# Nanobody substitutions against an FeS cluster biogenesis domain-containing protein

The target is an FeS cluster biogenesis domain-containing protein from Eubacteriales.

Target sequence: MSIELTQAAKDQLDKMLSDDRYMRIALNKTGCCNFTLDFYVDRMRSKDELIDVDGYGFLISELEKPILDSVVKIDYGRKGIFKDFRAVMR

Starting nanobody binder, numbered sequentially: QVQLVESGGGLVQPGGSLRLSCAASGSISLIIYMGWYRQAPGEQRESVASMTSGGSTTYADSVKGRFTISRDNAKNTVALQMNSLKPEDTAVYYCHAFILQGNYFRLYWGQGTQVTVSS

Modelled complex:
């Protein structure tokens, strides 16, 4: 897995993460068969896989693995009137 | 709207070969993965083989060395080459895809194609 973080993403992660807090990448169901990819701070649980992304710890489940194979980088930037993380796809 | 169209099923003798094909059409930004599940009567649907957009493949242990998944990105198709077929391979085979469509990821299933391995 060769995902890189933009500098903006690294800067934001440095503000948000701590020793027992990681960035979770999760599929959220938004309808019958529709999903979005969300980012939020969380603690590691027994079902999680902790992966290293450009020196930072991210939490995933088996559901996100195929998506991450298609991700080139993770950025942090404008999303409407707010800023948020997003995955840049191949 | 995305549609998955399967082809290539049929009746074959033990030891024979079949090639399944599945074409995805519609509003597609990126195919995250495509692959095949199968379901025999009275059994649960099981994963057979899948391939991600990056080319990573996964196979069920029962088909490793006999089945090969491949793709044609220009046609948004995936194929399953099934060699050395056994009676226990008899099932309905379903194409399955997880597709980025606009800002959403969505699951799609094909209609299924029957594969029967019998003398």
């Amino acid at each position: 897995m060769s995902i890189e973080l933009t500098q903006a993403a690294k800067d934001q992660l440095d503000k948000m993460l701590s020793d027992d807090r990681y960035m979770r990448i999760a599929l959220n169901k938004t309808g019958c068969c529709n999903f979005t990819l969300d980012f939020y701070v969380d603690r590691m649980r027994s079902k999680d896989e902790l992966i290293d992304v450009d020196g930072y710890g991210f939490l995933i489940s088996e559901l996100e693995k195929p998506i991450l194979d298609s991700v080139v980088k993770i950025d942090y930037g404008r999303k409407g009137i707010f800023k948020d993380f997003r995955a840049v796809m191949r | 709207q995305v549609q998955l169209v399967e082809s290539g099923g049929g009746l074959v003798q033990p030891g024979g070969s079949l090639r399944l094909s599945c074409a995805a059409s519609g509003s597609i930004s990126l195919i995250i993965y495509m692959g095949w599940y199968r379901q025999a009567p009275g059994e649960q649907r099981e994963s057979v083989a899948s391939m991600t957009s990056g080319g990573s493949t996964t196979y069920a242990d029962s088909v490793k060395g006999r089945f090969t998944i491949s793709r044609d990105n220009a046609k948004n198709t995936v194929a399953l080459q099934m060699n050395s077929l056994k009676p226990e391979d008899t099932a309905v085979y379903y194409c399955h895809a997880f597709i980025l469509q606009g800002n959403y990821f969505r699951l799609y299933w094909g209609q299924g194609t029957q594969v029967t391995v019998s003398s």

All structures and binding effects here are computed predictions, and experiments might show otherwise.

## Round 1

Applied to the starting binder, serine 53 to phenylalanine with tyrosine 104 to asparagine is predicted to benefit binding. In CDR2, Phe53 trades a hydrogen bond with target Ser70 for packing against target Arg90, whose flat guanidinium group suits an aromatic ring. In CDR3, Asn104 gives up packing on target Asn34 and only grazes Phe35 and Thr36. The pair is carried forward as the reference, the best design so far.

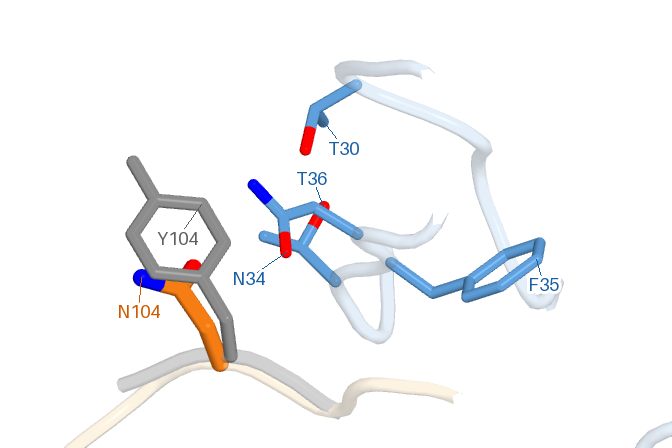
Tyrosine 104 to asparagine near target Asn34, Phe35 and Thr36, with the old side chain gray, the new one orange and target residues blue. Throughout, dashed lines are the polar contacts of just the one model drawn; the discussion ignores those that don't recur across predictions.

## Round 2

The variant with tyrosine 33 to glutamate and phenylalanine 105 to leucine is expected to bind far less avidly than the reference. No reliable pose emerges. Tyr33 in CDR1 normally rests on target Pro66, and Phe105 in CDR3 on target Phe35, Thr36, Ile67 and Met89. Adding charge and shrinking a side chain may both disturb this largely nonpolar surface.

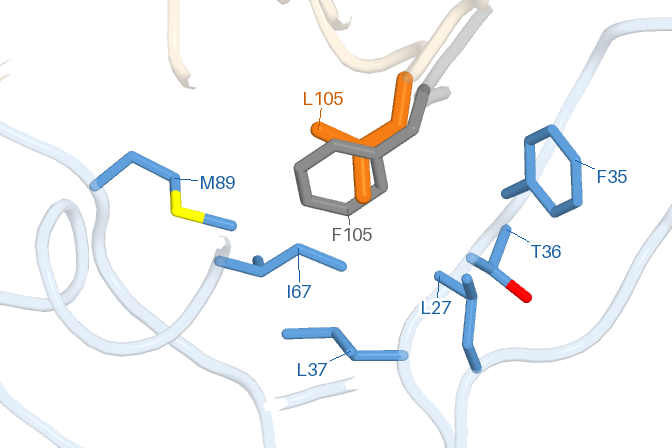
Phenylalanine 105 to leucine near target Phe35, Ile67 and Met89.

## Round 3

Benchmarked against the reference, leucine 30 to threonine with phenylalanine 53 to aspartate ranks about equally for predicted binding. Asp53 replaces ring packing with a salt bridge to target Arg90, while the smaller Thr30 in CDR1 keeps little of leucine's contact with target Met89. The effects may offset each other, and the reference stands.

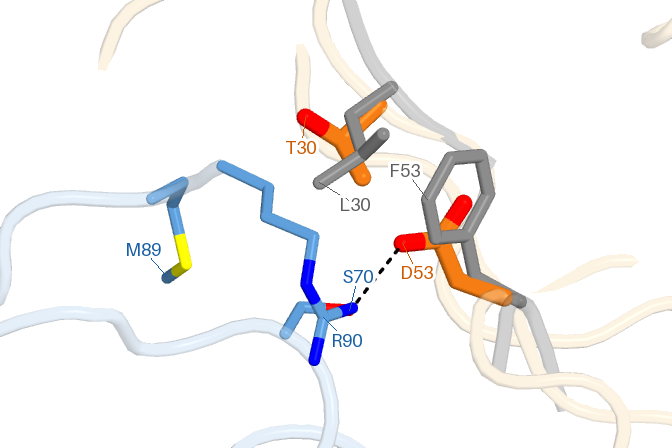
Phenylalanine 53 to aspartate and leucine 30 to threonine near target Ser70, Met89 and Arg90.

## Round 4

With phenylalanine 53 to tyrosine and leucine 107 to proline, the modelled binder holds the target more weakly. Tyr53 still meets target Arg90, and Asn104 gains contact with target Asn34. Pro107 in CDR3 keeps the packing on target Phe35 but loses the backbone hydrogen bond to Cys33. Proline has no amide hydrogen and restricts the backbone, which plausibly explains the decline.

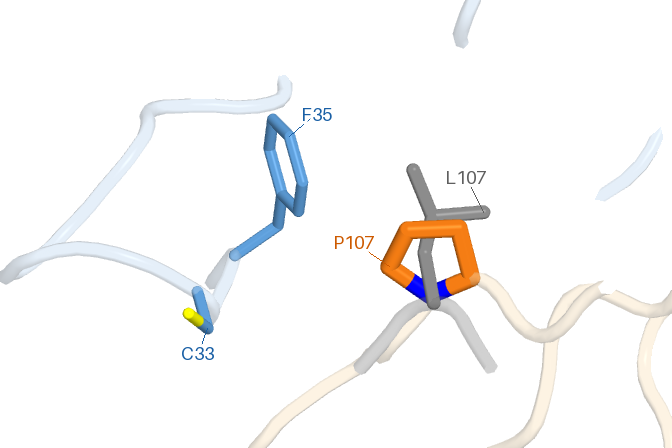
Leucine 107 to proline beside target Cys33 and Phe35.

## Round 5

The mutant with asparagine 104 to isoleucine and leucine 107 to aspartate looks like a large step backward in predicted binding. Its placement is uncertain. Asn104 has little contact to lose, so a likelier cause is the carboxylate introduced where Leu107 lies against target Phe35.

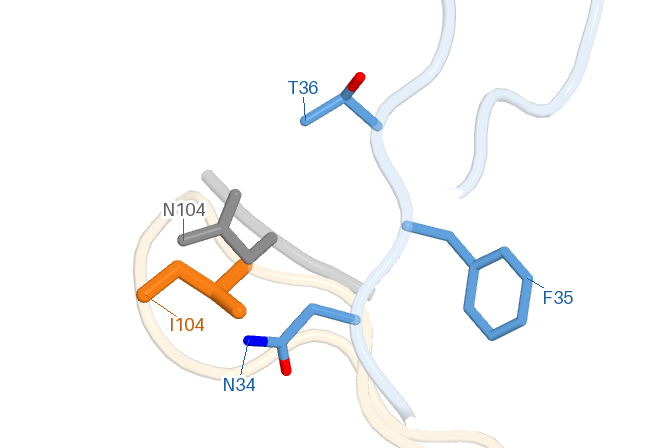
Asparagine 104 to isoleucine, laid onto the earlier design's pose, near target Asn34, Phe35 and Thr36.

## Round 6

With leucine 30 to tyrosine and leucine 107 to phenylalanine, binding is expected to stay about level with the reference. Phe107 preserves both the backbone bond to target Cys33 and the packing on Phe35. Tyr30 reaches beyond target Met89 to Ser70 and Arg90, but binder Phe53 loses Arg90, suggesting that the rings compete for space. The reference is retained.

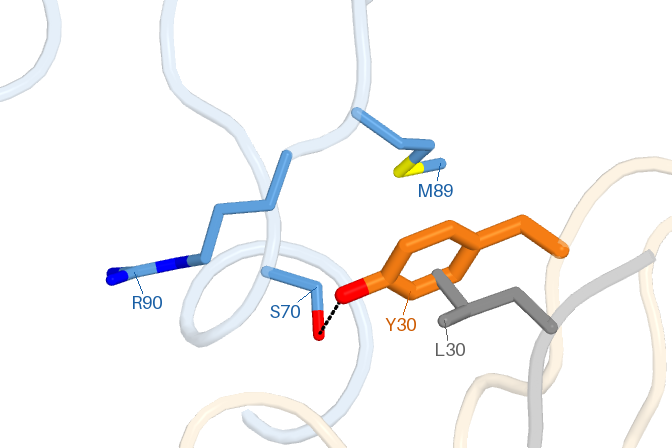
Leucine 30 to tyrosine near target Ser70, Met89 and Arg90.

## Round 7

Applied to the reference, phenylalanine 53 to tyrosine with phenylalanine 98 to aspartate is predicted to be highly detrimental to binding. The model finds no dependable pose. Phe98 in CDR3 normally contacts target Leu27, Phe35 and Ile67, and burying a charge among these hydrophobic residues probably costs more than adding a hydroxyl at 53.

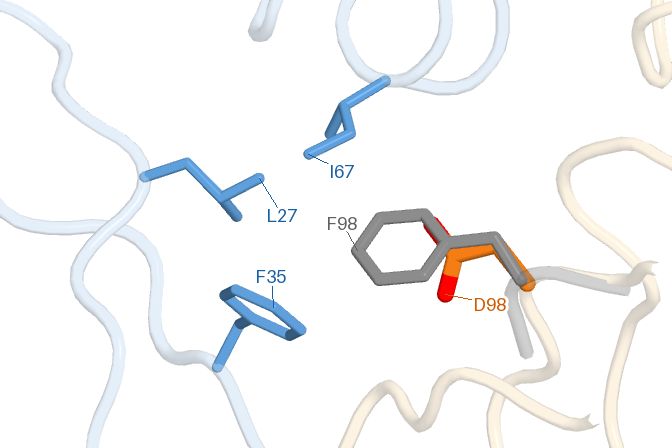
Phenylalanine 98 to aspartate, laid onto the earlier design's pose, near target Leu27, Phe35 and Ile67.

## Round 8

The variant with leucine 30 to proline and leucine 107 to glycine is predicted to bind much less avidly than the reference. No convincing complex forms. The replaced leucines pack against target Met89 and Phe35, respectively. Proline may distort CDR1, while glycine removes a side chain and may loosen the backbone that pairs with target Cys33.

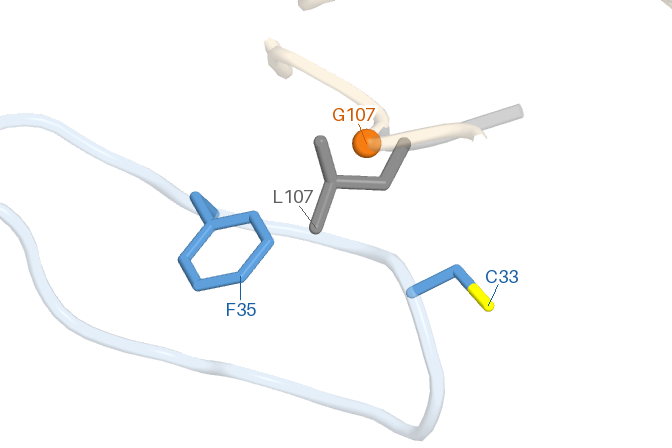
Leucine 107 to glycine beside target Cys33 and Phe35.

## Round 9

Against the reference, leucine 30 to phenylalanine with arginine 106 to leucine ranks far lower for predicted binding. The pose is unresolved. Arg106 in CDR3 packs against and hydrogen-bonds to target Asn34, and a leucine side chain cannot supply that bond. Since Tyr30 is accommodated in round 6, losing the arginine may matter more than the ring near target Met89.

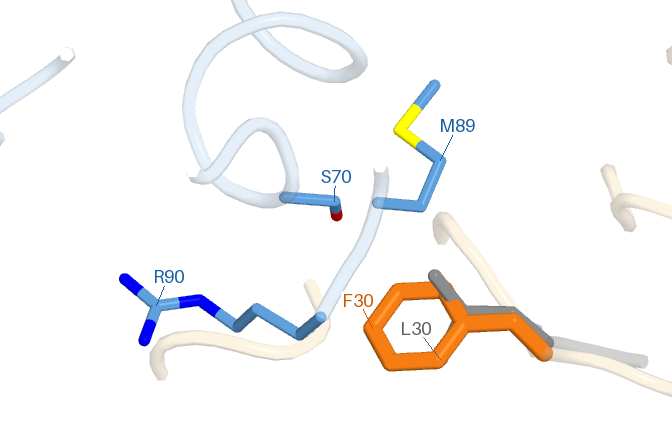
Leucine 30 to phenylalanine near target Ser70, Met89 and Arg90.

## Round 10

With isoleucine 32 to leucine and phenylalanine 98 to leucine, the modelled binder holds the target about as well as before. The pose shifts, however. Leu32 in CDR1 keeps target Ile67 but loses Pro66, and Leu98 retains only target Phe35. Binder Tyr33 and Thr52 also leave Pro66. In apparent compensation, Leu30 moves onto target Pro66 and Ile67, while Thr52 switches its hydrogen bond from target Asp69 to Glu62. Neither substitution is kept.

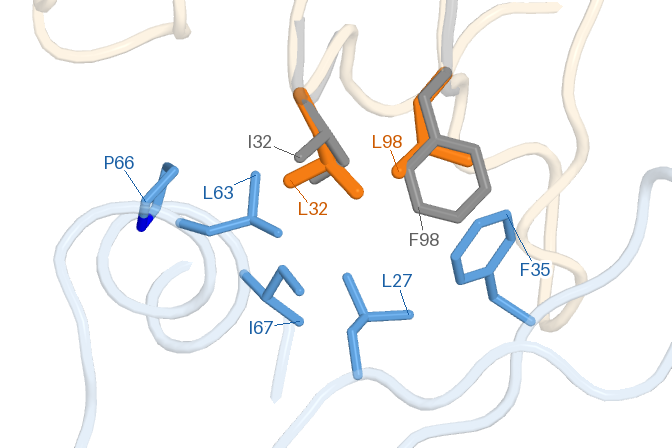
Isoleucine 32 to leucine and phenylalanine 98 to leucine near target Phe35, Pro66 and Ile67, with the old binder laid onto the new pose.

## Round 11

The mutant with leucine 30 to lysine and arginine 106 to glutamate looks like a step backward in predicted binding. Lys30 leaves target Met89 to pack on Arg90 and hydrogen-bond to its backbone. The shorter, oppositely charged Glu106 loses the bond to target Asn34 and only brushes that residue and Cys33. The new contacts apparently do not repay these losses.

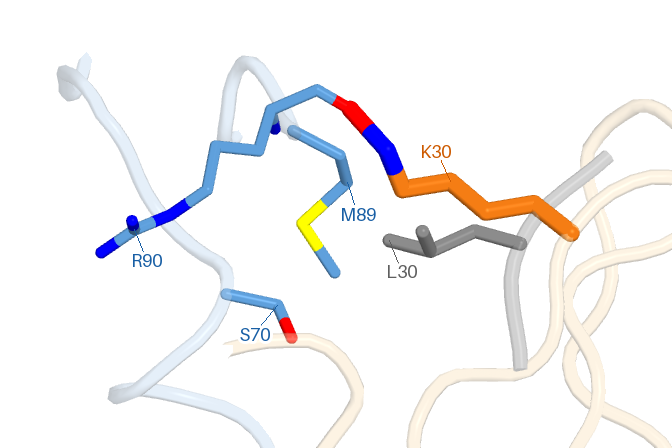
Leucine 30 to lysine near target Ser70, Met89 and Arg90.

## Round 12

With leucine 30 to isoleucine and leucine 100 to glycine, binding is expected to increase relative to the reference. Ile30 maintains the contact with target Met89, whereas Gly100 in CDR3 relinquishes it. Binder Asn103 now packs on target Leu37 and hydrogen-bonds to its backbone, possibly because glycine lets the loop settle closer. This variant becomes the reference.

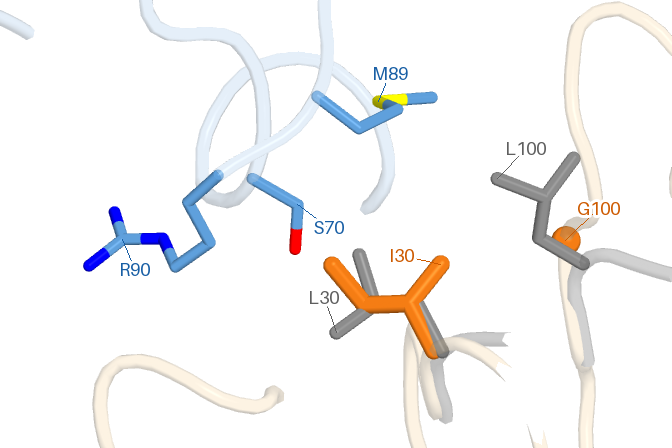
Leucine 30 to isoleucine and leucine 100 to glycine near target Ser70, Met89 and Arg90.

## Round 13

Applied to this reference, tyrosine 33 to threonine with phenylalanine 105 to alanine is predicted to harm binding severely. The binder has no well-defined placement. The rings that cover target Pro66 and the Phe35, Ile67 and Met89 patch are both gone, and alanine probably leaves much of that patch unfilled.

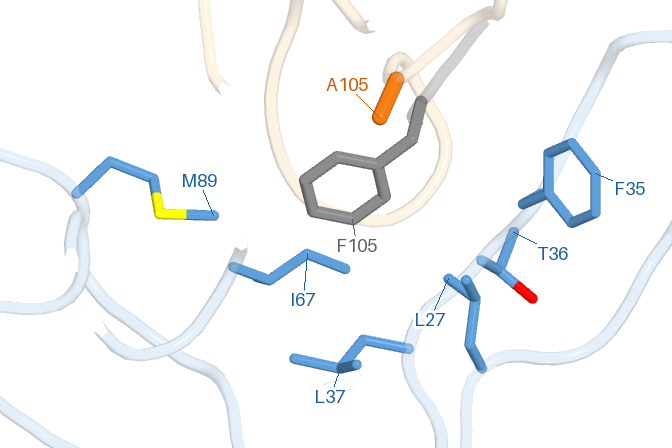
Phenylalanine 105 to alanine, laid onto the earlier design's pose, near target Phe35, Ile67 and Met89.

## Round 14

The variant with tyrosine 33 to serine and phenylalanine 53 to tyrosine is predicted to bind more avidly than the reference. Tyr53 stays on target Arg90, while Ser33 leaves target Pro66 and Phe105 loses its packing on target Phe35. Binder Asn103 now pairs backbone to backbone with target Leu37, bonds to the Phe85 backbone and packs on Arg86. This closer fit to the target's strands may explain the gain, though neither substitution can be credited alone. The variant becomes the reference.

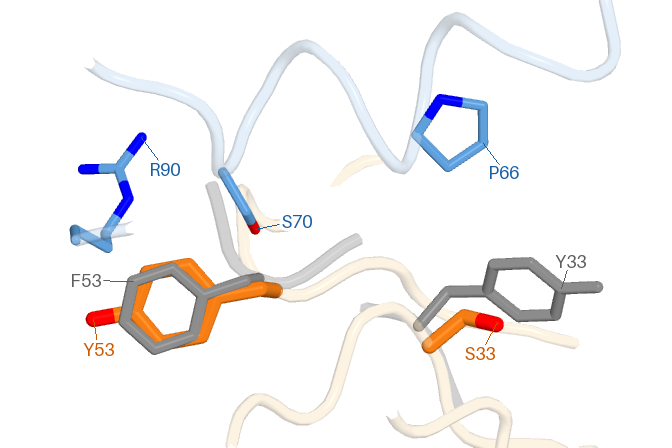
Phenylalanine 53 to tyrosine and tyrosine 33 to serine near target Pro66, Ser70 and Arg90.

## Round 15

Compared with the reference, phenylalanine 105 to leucine with leucine 107 to phenylalanine ranks lower for predicted binding. Both backbone bonds, to target Phe35 and Cys33, survive. Leu105 keeps target Ile67 and gains Phe35 and Thr36, but no longer reaches Met89. Because Phe107 appears tolerated in round 6, the smaller side chain at 105 is the likelier cause.

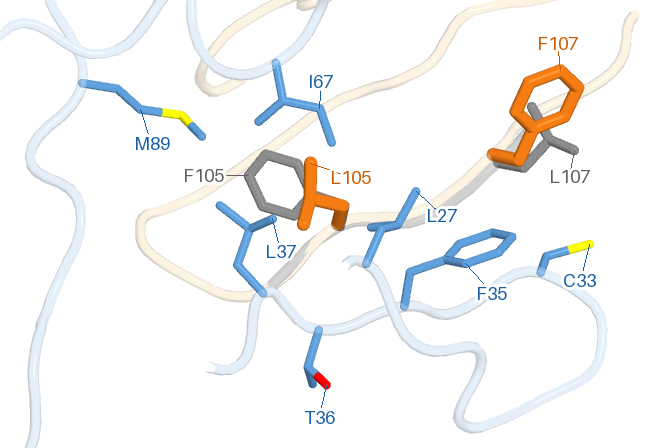
Phenylalanine 105 to leucine and leucine 107 to phenylalanine near target Cys33, Phe35, Ile67 and Met89.

## Round 16

With tyrosine 53 to phenylalanine and phenylalanine 105 to threonine, the modelled binder holds the target far more weakly. No pose is trustworthy. Phe53 packs against target Arg90 in earlier references, so suspicion falls on Thr105, which is probably too short and polar to span target Ile67 and Met89.

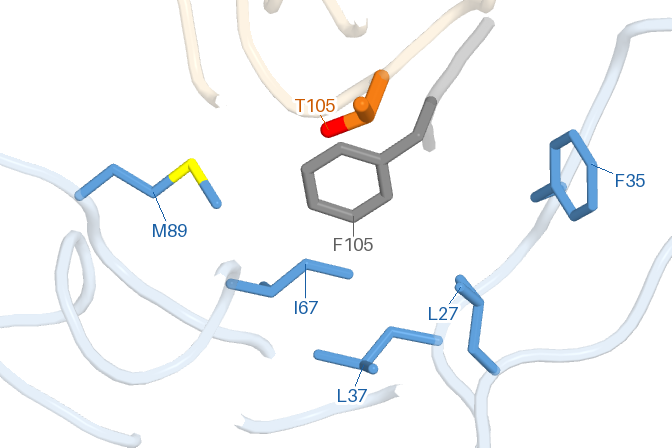
Phenylalanine 105 to threonine, laid onto the earlier design's pose, near target Phe35, Ile67 and Met89.

## Round 17

The mutant with phenylalanine 98 to leucine and asparagine 103 to serine looks like a major setback for predicted binding. Leu98 keeps target Ile67 but loses Leu27 and Phe35, although Phe105 regains the latter. Ser103 forfeits the hydrogen bonds to the target backbone at Leu37, Phe85 and Ala87, along with packing on Arg86. Since Leu98 appears in a neutral pair in round 10, losing the longer asparagine and its amide may be the greater cost.

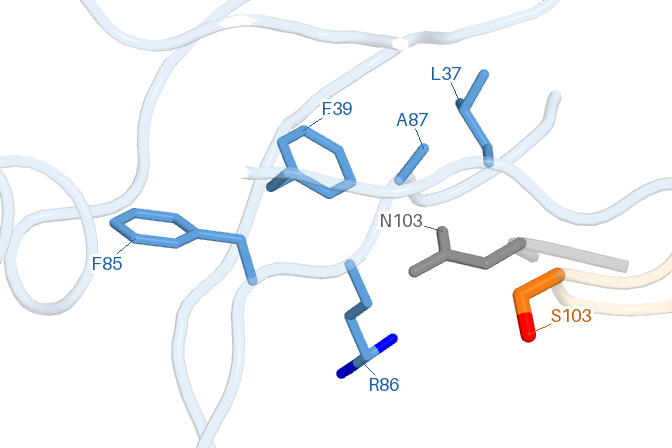
Asparagine 103 to serine near target Leu37, Phe85, Arg86 and Ala87.

## Round 18

With isoleucine 30 to phenylalanine and glutamine 101 to asparagine, binding is expected to fall sharply relative to the reference. Phe30 moves from target Met89 to Ser70 and Arg90, and Asn101 in CDR3 loses a faint contact with Met89. Binder Phe105 gains packing on target Phe35, Thr36 and Leu37, but Asn103 loses its bonds to target Leu37 and Phe85 and its contact with Arg86. Either substitution could be unsettling the loop.

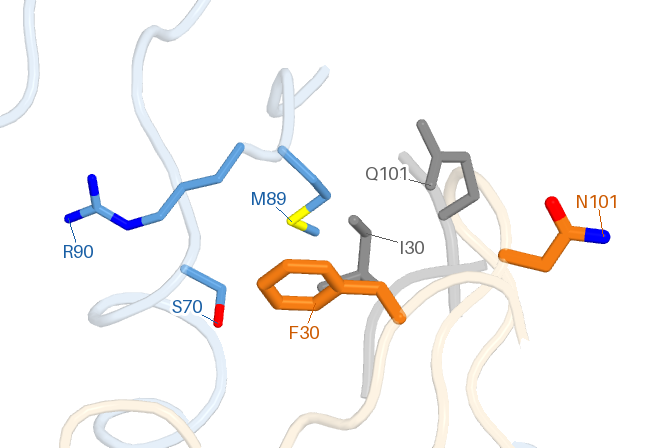
Isoleucine 30 to phenylalanine and glutamine 101 to asparagine near target Ser70, Met89 and Arg90.

## Final design and target preferences

The round 14 variant is the best overall, with a confidently modelled interface and far better predicted binding than the start. It carries Ile30, Ser33, Tyr53, Gly100 and Asn104.

Final sequence: QVQLVESGGGLVQPGGSLRLSCAASGSISIIISMGWYRQAPGEQRESVASMTYGGSTTYADSVKGRFTISRDNAKNTVALQMNSLKPEDTAVYYCHAFIGQGNNFRLYWGQGTQVTVSS

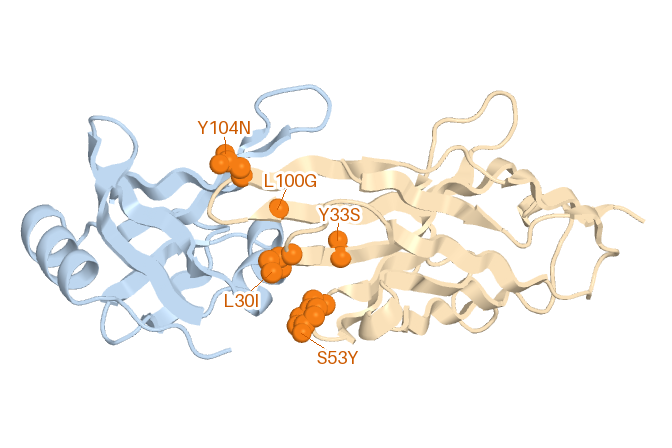
The final complex, with the target pale blue, the binder pale orange and side chains that differ from the start as orange spheres.

The predictions favor a CDR3 whose backbone pairs with target Cys33, Phe35 and Leu37 through binder positions 107, 105 and 103. Asparagine suits 103, where it also reaches the target backbone at Phe85 and Ala87. Phenylalanine is favored at 98 and 105 to cover target Leu27, Phe35, Ile67 and Met89, with arginine at 106 and a sizeable hydrophobic residue at 107. Around this core, the best design places isoleucine at 30 on target Met89, Ile32 and Thr52 on the helix at target Pro66, and an aromatic residue at 53 against target Arg90. Positions 33, 100 and 104 accept smaller side chains.

Because every substitution is tested in a pair, individual preferences remain inferences. The predictions argue against aspartate at 98 or 107, proline or glycine at 107, smaller residues at 105, replacing Arg106, and changes that pull Asn103 away from the target's strands.